Side-chain replacements in a nanobody directed at a Bacteroidota tetratricopeptide repeat protein

The starting design was a nanobody (VHH) of 126 residues, modelled against a tetratricopeptide repeat protein from Bacteroidota, where it sat on a largely helical surface and made most of its contacts through CDR3. No affinities were measured, and every structure and binding outcome described here is a computed prediction.

Target sequence, possibly a single domain of the protein: MKPFVFFFFLVIPLATFSQETRYEKAMKEQLLALDTTSSNEGLTKIAMAFERITRADTSQWLPAYYAAYVNVMVSFNENDPVRKDAILDKAEEMLNVAKSRKPNESENCVVEAFLYLGRIQAYPMERGMEYSLRANAELDRAISLNPDNPRAYYLKGTTIYYTPEQFGGGKDNAMPYLLKAKEKFSQFSSPSAFWPSWGKEHLESILKGGQ

Starting nanobody sequence: QVQLQESGGGLVQAGGSLRLSCAASERTDSIQAMGWFRQGPGKEREFAAAIKWESGSTYYADSVKGRFTISRDNDKNTVYLQMNSLKPDDTAVYYCAALEVPFARDYANEELYSYWGQGTQVTVSS

Predicted structure:
Amino acid sequence: MKPFVFFFFLVIPLATFSQETRYEKAMKEQLLALDTTSSNEGLTKIAMAFERITRADTSQWLPAYYAAYVNVMVSFNENDPVRKDAILDKAEEMLNVAKSRKPNESENCVVEAFLYLGRIQAYPMERGMEYSLRANAELDRAISLNPDNPRAYYLKGTTIYYTPEQFGGGKDNAMPYLLKAKEKFSQFSSPSAFWPSWGKEHLESILKGGQ
Amino acid sequence: QVQLQESGGGLVQAGGSLRLSCAASERTDSIQAMGWFRQGPGKEREFAAAIKWESGSTYYADSVKGRFTISRDNDKNTVYLQMNSLKPDDTAVYYCAALEVPFARDYANEELYSYWGQGTQVTVSS
């Protein structure tokens, strides 16, 4: 009789951890900070953090997108037109990175239009006509690339809403676009993690105040 | 040109209440927000409260949260500041201001406000 040696390896089931990547951790942190920050100093720090993520992970377009978007927001809180343009130059630099990493993306067209609105605000008399045409062209391209992008309709609508009635703006002229944006927001499903979600809360506040 | 006129200031004992009003001379579609700022004796002017004109969303400095309430009446082109539980440190000239910058988010930044009232004195005695 040959002795039968059984080696019992105790199979302990390994708990699989969902490991958050450095990228995912950094994006979550900055998007949370963005939701709770209103000061220009805080927003500037957030934009710089998205720029650092952009350099650290060259495969990702969203950090560059958000660095551009937040710099445009910072520009609206800046009252010196020279500093406003410098902030918008940084936004444009980051947007060009986002466009290079994700060509033909409707969301990048929307931020480009938003950037042009910032350019108008710096020098409204000098830039109003030219940059309004550029912003409209980018929003039309955003809709052509994705007819379901709610932010494209939202930015068209809010641009008209904040335009004086004597120049073809005002609430009544904006309403068709704002209602279309509401419809598109209700139907929107994010294609990936960290996808843009801005505009919905502001749209809802405009529609509620407009009643 | 929008003109702003504050009223409702005065002398009140600590723990008391006052209601400030700010009337705009005319409605303008360009006004995005209205705010209240205050300047105490020997102090810099500081943010107190703001309200978005169309939505009614409100913003408060930490020093007044829970004690002050900003509101508006769009039909009268008027913004109000209800000040409760007043303290001697609330003694200041209170200024109404109007902001015209679309997409602005930093309502505590007084440099964004284009129109200012003359101010109304609030004195809180101990």

Residues are numbered sequentially along each chain, not by an antibody scheme. In CDR3, F103 lay among target residues F76, F114, L117, L155, T158, Y162 and H202. Binder R105 hydrogen bonded to the backbone of target L34 and T37 and rested against S38 and M73, while D106 touched target S39 and N77. The backbones of R105 and D106 both hydrogen bonded to target N77, and that of E111 to target N79. Binder L112 also met N77. Target Y162 was contacted by P102 and by Q32 of CDR1, and target S205 by S55 of CDR2.

The first variant, F103->W, was computed to be favorable. Tryptophan kept the contacts with target F76, F114, L117, L155, T158 and Y162, gave up H202 and reached T159. Its larger ring system probably filled this mostly hydrophobic pocket more completely. The variant became the best design so far.

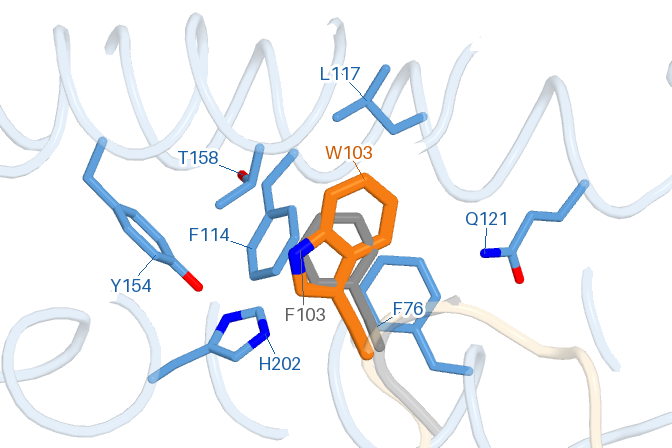
F103->W, with the old side chain in gray, the new one in orange and target residues, including F76, F114, L117 and T158, in blue. Throughout, dashed lines are the polar contacts of just the one model drawn; only those that persist from model to model count as bonds in the text.

With D106->S, predicted affinity fell sharply, and the nanobody could not be placed with confidence. In the best design so far, this CDR3 aspartate lay against target S39 and N77 and hydrogen bonded to the backbone of N40, as well as to N77 through its own backbone. A carboxylate is a good acceptor for backbone amides, and the shorter, neutral serine may have been unable to take over that role.

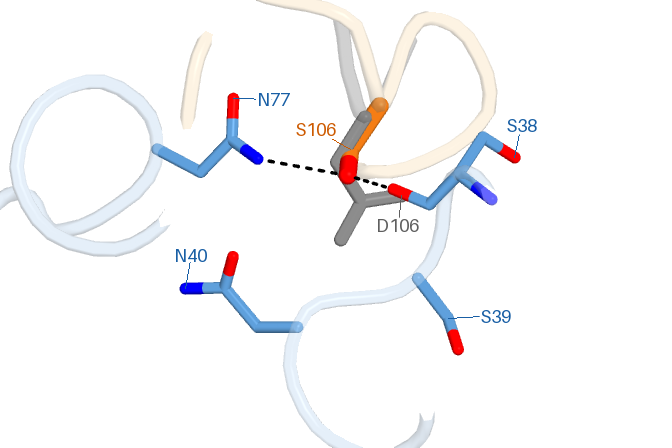
D106->S beside target S38, S39, N40 and N77.

D106->T was predicted to be strongly deleterious and likewise yielded no reliable pose. Threonine adds a methyl group to serine but restores neither the reach nor the charge of aspartate. The two results suggested that a small hydroxyl side chain was insufficient next to target N40, and D106 was retained.

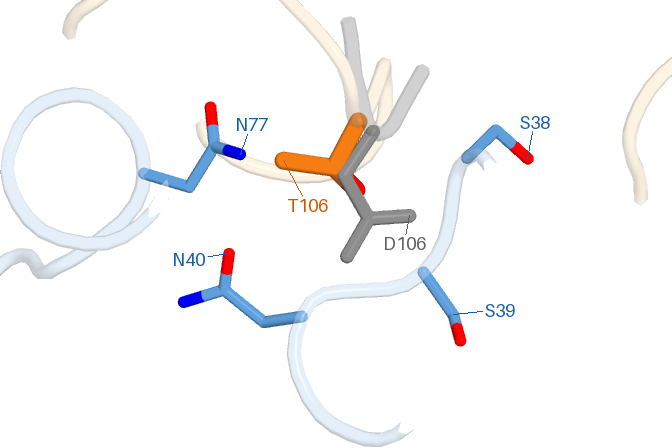
D106->T with target S38, S39, N40 and N77.

The paired replacements E54->V/L112->Y were computed to be highly unfavorable. Binder E54, in CDR2, had only grazed target Y161, S205 and G209, while L112, in CDR3, had rested on N77. Tyrosine might have crowded the region around N77, or the branched valine might have disturbed CDR2. Without a dependable model of the complex or separate variants, neither could be blamed, and both were dropped.

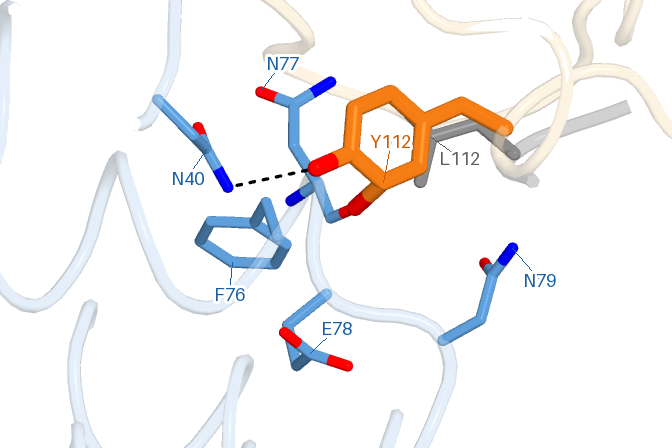
The L112->Y replacement near target N40, F76, N77, E78 and N79.

Predicted binding was much weaker with W103->H, for which no trustworthy pose emerged. Histidine is aromatic but smaller and more polar than tryptophan, so it would probably have covered target F76, F114, L117 and L155 poorly.

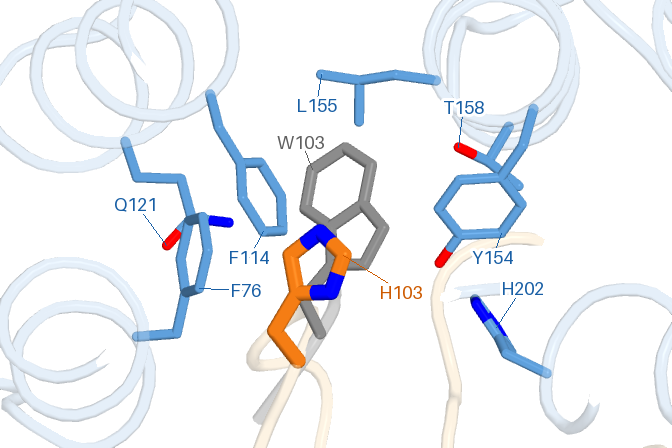
W103->H, laid onto the earlier design's pose, among target F76, F114, Y154, L155 and T158.

For P102->I/E111->G, both in CDR3, predicted affinity rose. Isoleucine remained against target Y162, although the backbone hydrogen bond that proline had been making to target Q121 disappeared. E111 had by then only brushed target N79 and R83, and glycine stayed in marginal contact with N79. Elsewhere, binder R105 gained a contact with target L43, D106 formed a backbone-to-backbone hydrogen bond with target S38, and W103 lost Y162. Removing the rigid proline or adding a flexible glycine may have let the loop settle differently, but their contributions could not be separated. Both were carried forward.

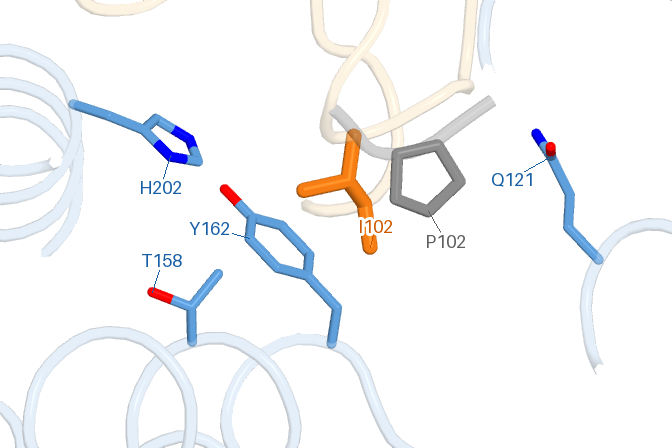
The P102->I replacement with target Q121, T158, Y162 and H202.

W103->V was predicted to be severely damaging, and left the binding mode uncertain. In the best design so far, the tryptophan contacted target F76, F114, L117, L155 and T158 and now also hydrogen bonded to Y154. Valine is hydrophobic, but it was probably too small to span this pocket, and its side chain cannot form hydrogen bonds.

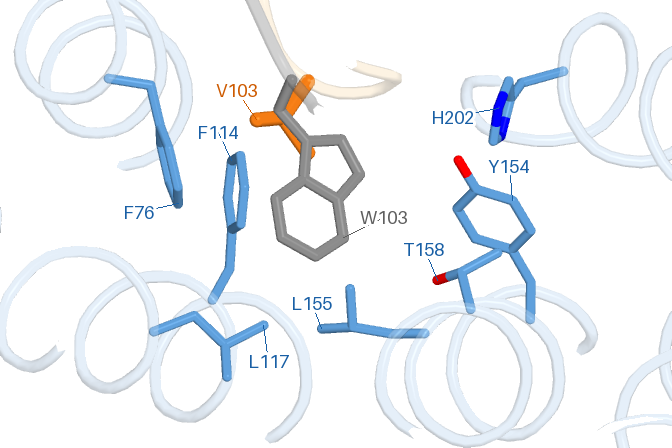
W103->V amid target F76, F114, L117, Y154 and L155.

Predicted binding weakened with V101->Q in CDR3. Valine had lain against target F76. Glutamine kept that contact and added hydrogen bonds to the F76 backbone and to target Q121, while binder R105 lost its contact with target L43. The new bonds may not have repaid the cost of removing water from a polar amide beside an aromatic ring, and valine was kept.

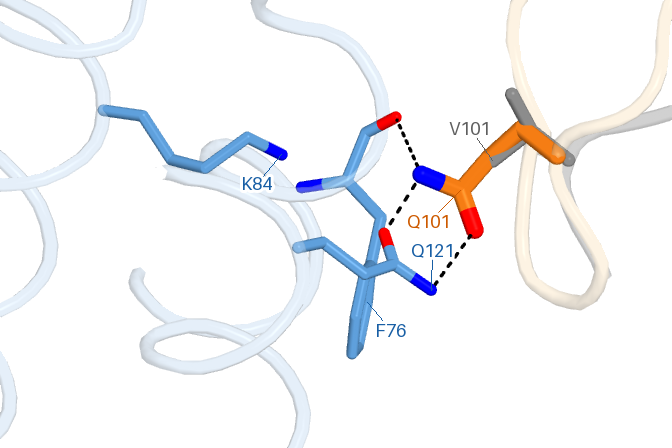
V101->Q near target F76, K84 and Q121.

The variant I102->V/G111->I was computed to be strongly unfavorable. Valine still touched target Y162, and isoleucine at 111 made fuller contact with target N79 than glycine had, so the contacts did not account for the decline. Less hydrophobic surface at 102 or less backbone freedom at 111 could each have contributed. Neither replacement was adopted.

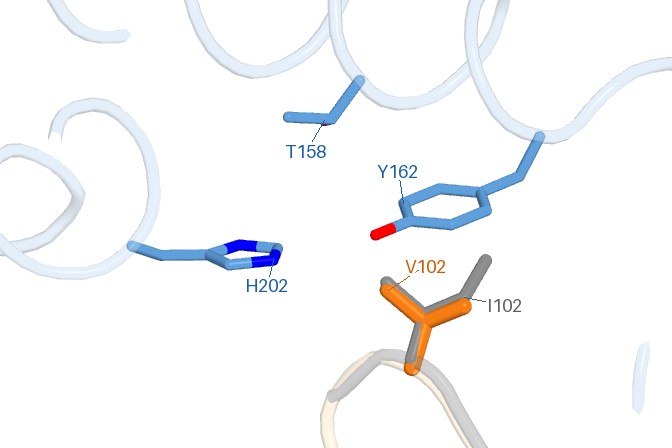
The I102->V replacement with target T158, Y162 and H202.

E54->L was predicted to be beneficial. The CDR2 glutamate had come to rest against target S205 and G209, and leucine preserved both contacts while adding I206. An uncharged aliphatic side chain plausibly suited this stretch of helix better than a carboxylate did. This variant became the best design so far.

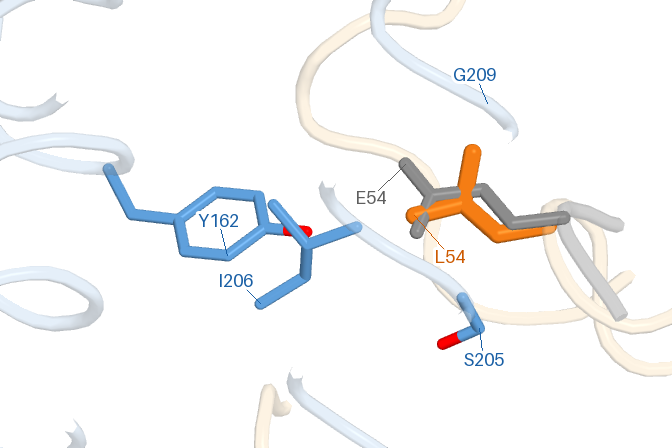
E54->L beside target Y162, S205, I206 and G209.

Predicted affinity dropped steeply with W103->L, and the model offered no credible placement. Leucine is larger than valine but lacks both the broad, flat face that tryptophan presented to the pocket around target F76 and F114 and a hydrogen bond donor for Y154. Hydrophobicity alone therefore appeared insufficient.

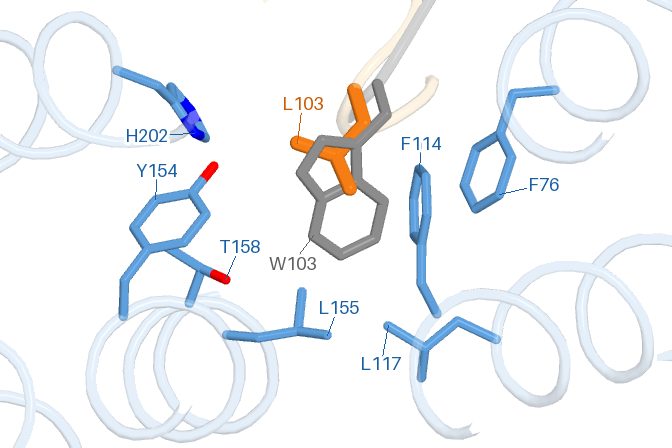
W103->L among target F76, F114, L117, Y154 and L155.

I102->F was predicted to be highly deleterious. Phenylalanine contacted target Y162 just as isoleucine had, leaving the result unexplained by the contacts. The ring may have fitted poorly in a space that accommodated a compact, branched side chain.

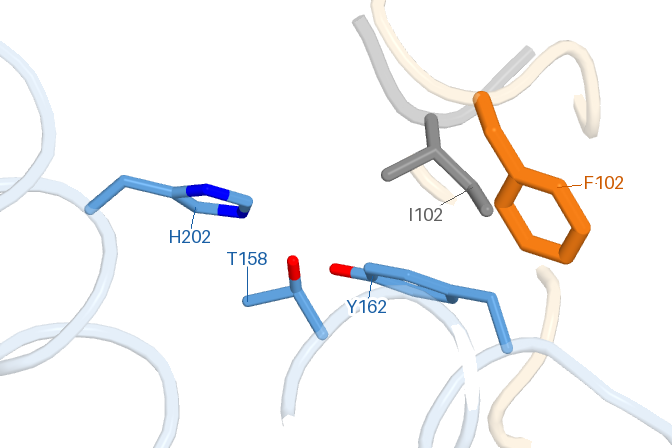
I102->F next to target T158, Y162 and H202.

With L54->M/N109->M, predicted binding was weaker. Methionine at 54 kept target S205 and G209 but lost I206. At 109, in CDR3, methionine touched target N40 and N77 but could not reproduce the asparagine's hydrogen bond to the N77 backbone. Binder Q32 also lost a hydrogen bond it had been making to target Y162. Any of these losses may have mattered, and the pair was discarded.

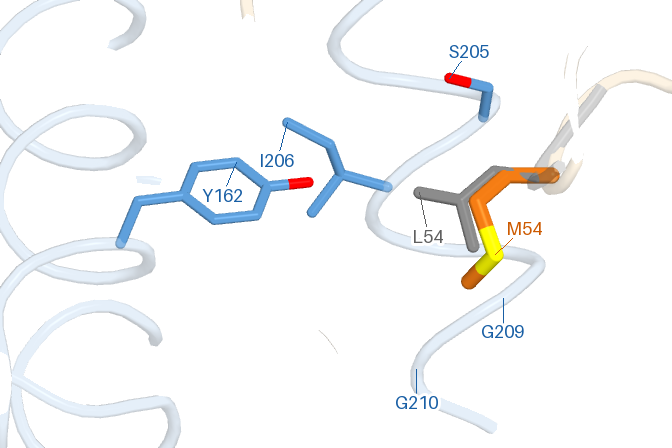
The L54->M replacement with target Y162, S205, I206 and G209.

I102->R was computed to be very unfavorable. Arginine maintained the contact with target Y162, and backbone hydrogen bonds appeared from position 102 to target Q121 and from binder G111 to target N79. However, binder V101 lost target F76, and W103 lost target T158. The long, charged side chain may have shifted its neighbors away from their packing partners.

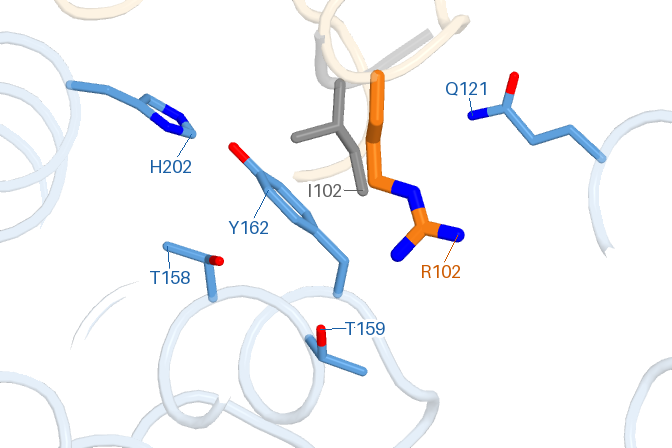
I102->R near target Q121, T158, T159, Y162 and H202.

S55->D in CDR2 was predicted to be neutral. Serine by then made only glancing contact with target S205, as did aspartate, suggesting a peripheral position where the added charge mattered little. Serine was retained.

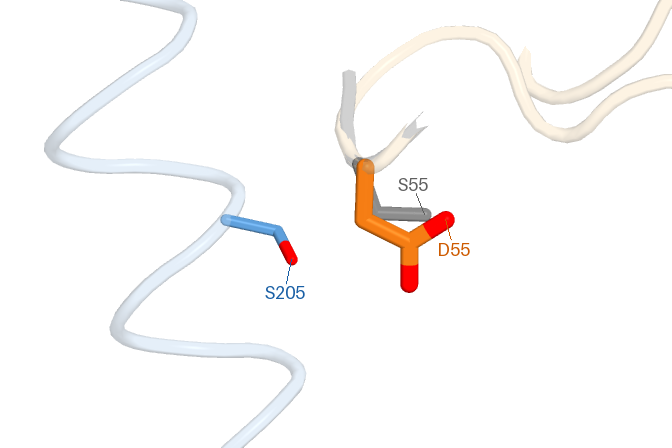
S55->D beside target S205.

The best design overall carried E54->L/P102->I/F103->W/E111->G. Its predicted binding was much stronger than that of the starting design, and its interface was modelled with confidence.

Final nanobody sequence: QVQLQESGGGLVQAGGSLRLSCAASERTDSIQAMGWFRQGPGKEREFAAAIKWLSGSTYYADSVKGRFTISRDNDKNTVYLQMNSLKPDDTAVYYCAALEVIWARDYANEGLYSYWGQGTQVTVSS

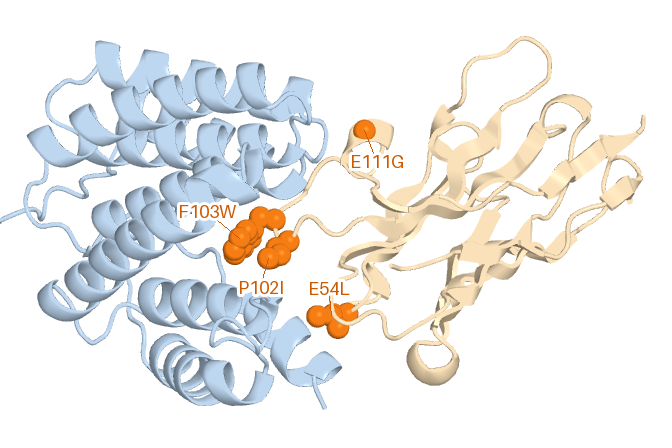
The final complex, with the target in pale blue, the binder in pale orange and the side chains that differ from the start as orange spheres.

Taken together, the predictions favored a large aromatic side chain at binder position 103, best of all tryptophan, in the pocket formed by target F76, F114, L117, L155 and T158, with a hydrogen bond to Y154. They also favored keeping aspartate at 106, within a polar network where binder R105, D106 and N109 engaged target L34, T37, S38, N40 and N77, although R105 was never varied and N109 only in a pair. Aliphatic side chains were preferred at the flanking contacts: valine at 101 against target F76, isoleucine at 102 against Y162, and leucine at 54 against S205, I206 and G209. Glycine at 111 was supported only in combination with I102, and position 55 tolerated aspartate. The predictions argued against histidine, valine or leucine at 103, serine or threonine at 106, phenylalanine or arginine at 102, and glutamine at 101, and gave no support to adding hydrogen bonds at the expense of hydrophobic packing.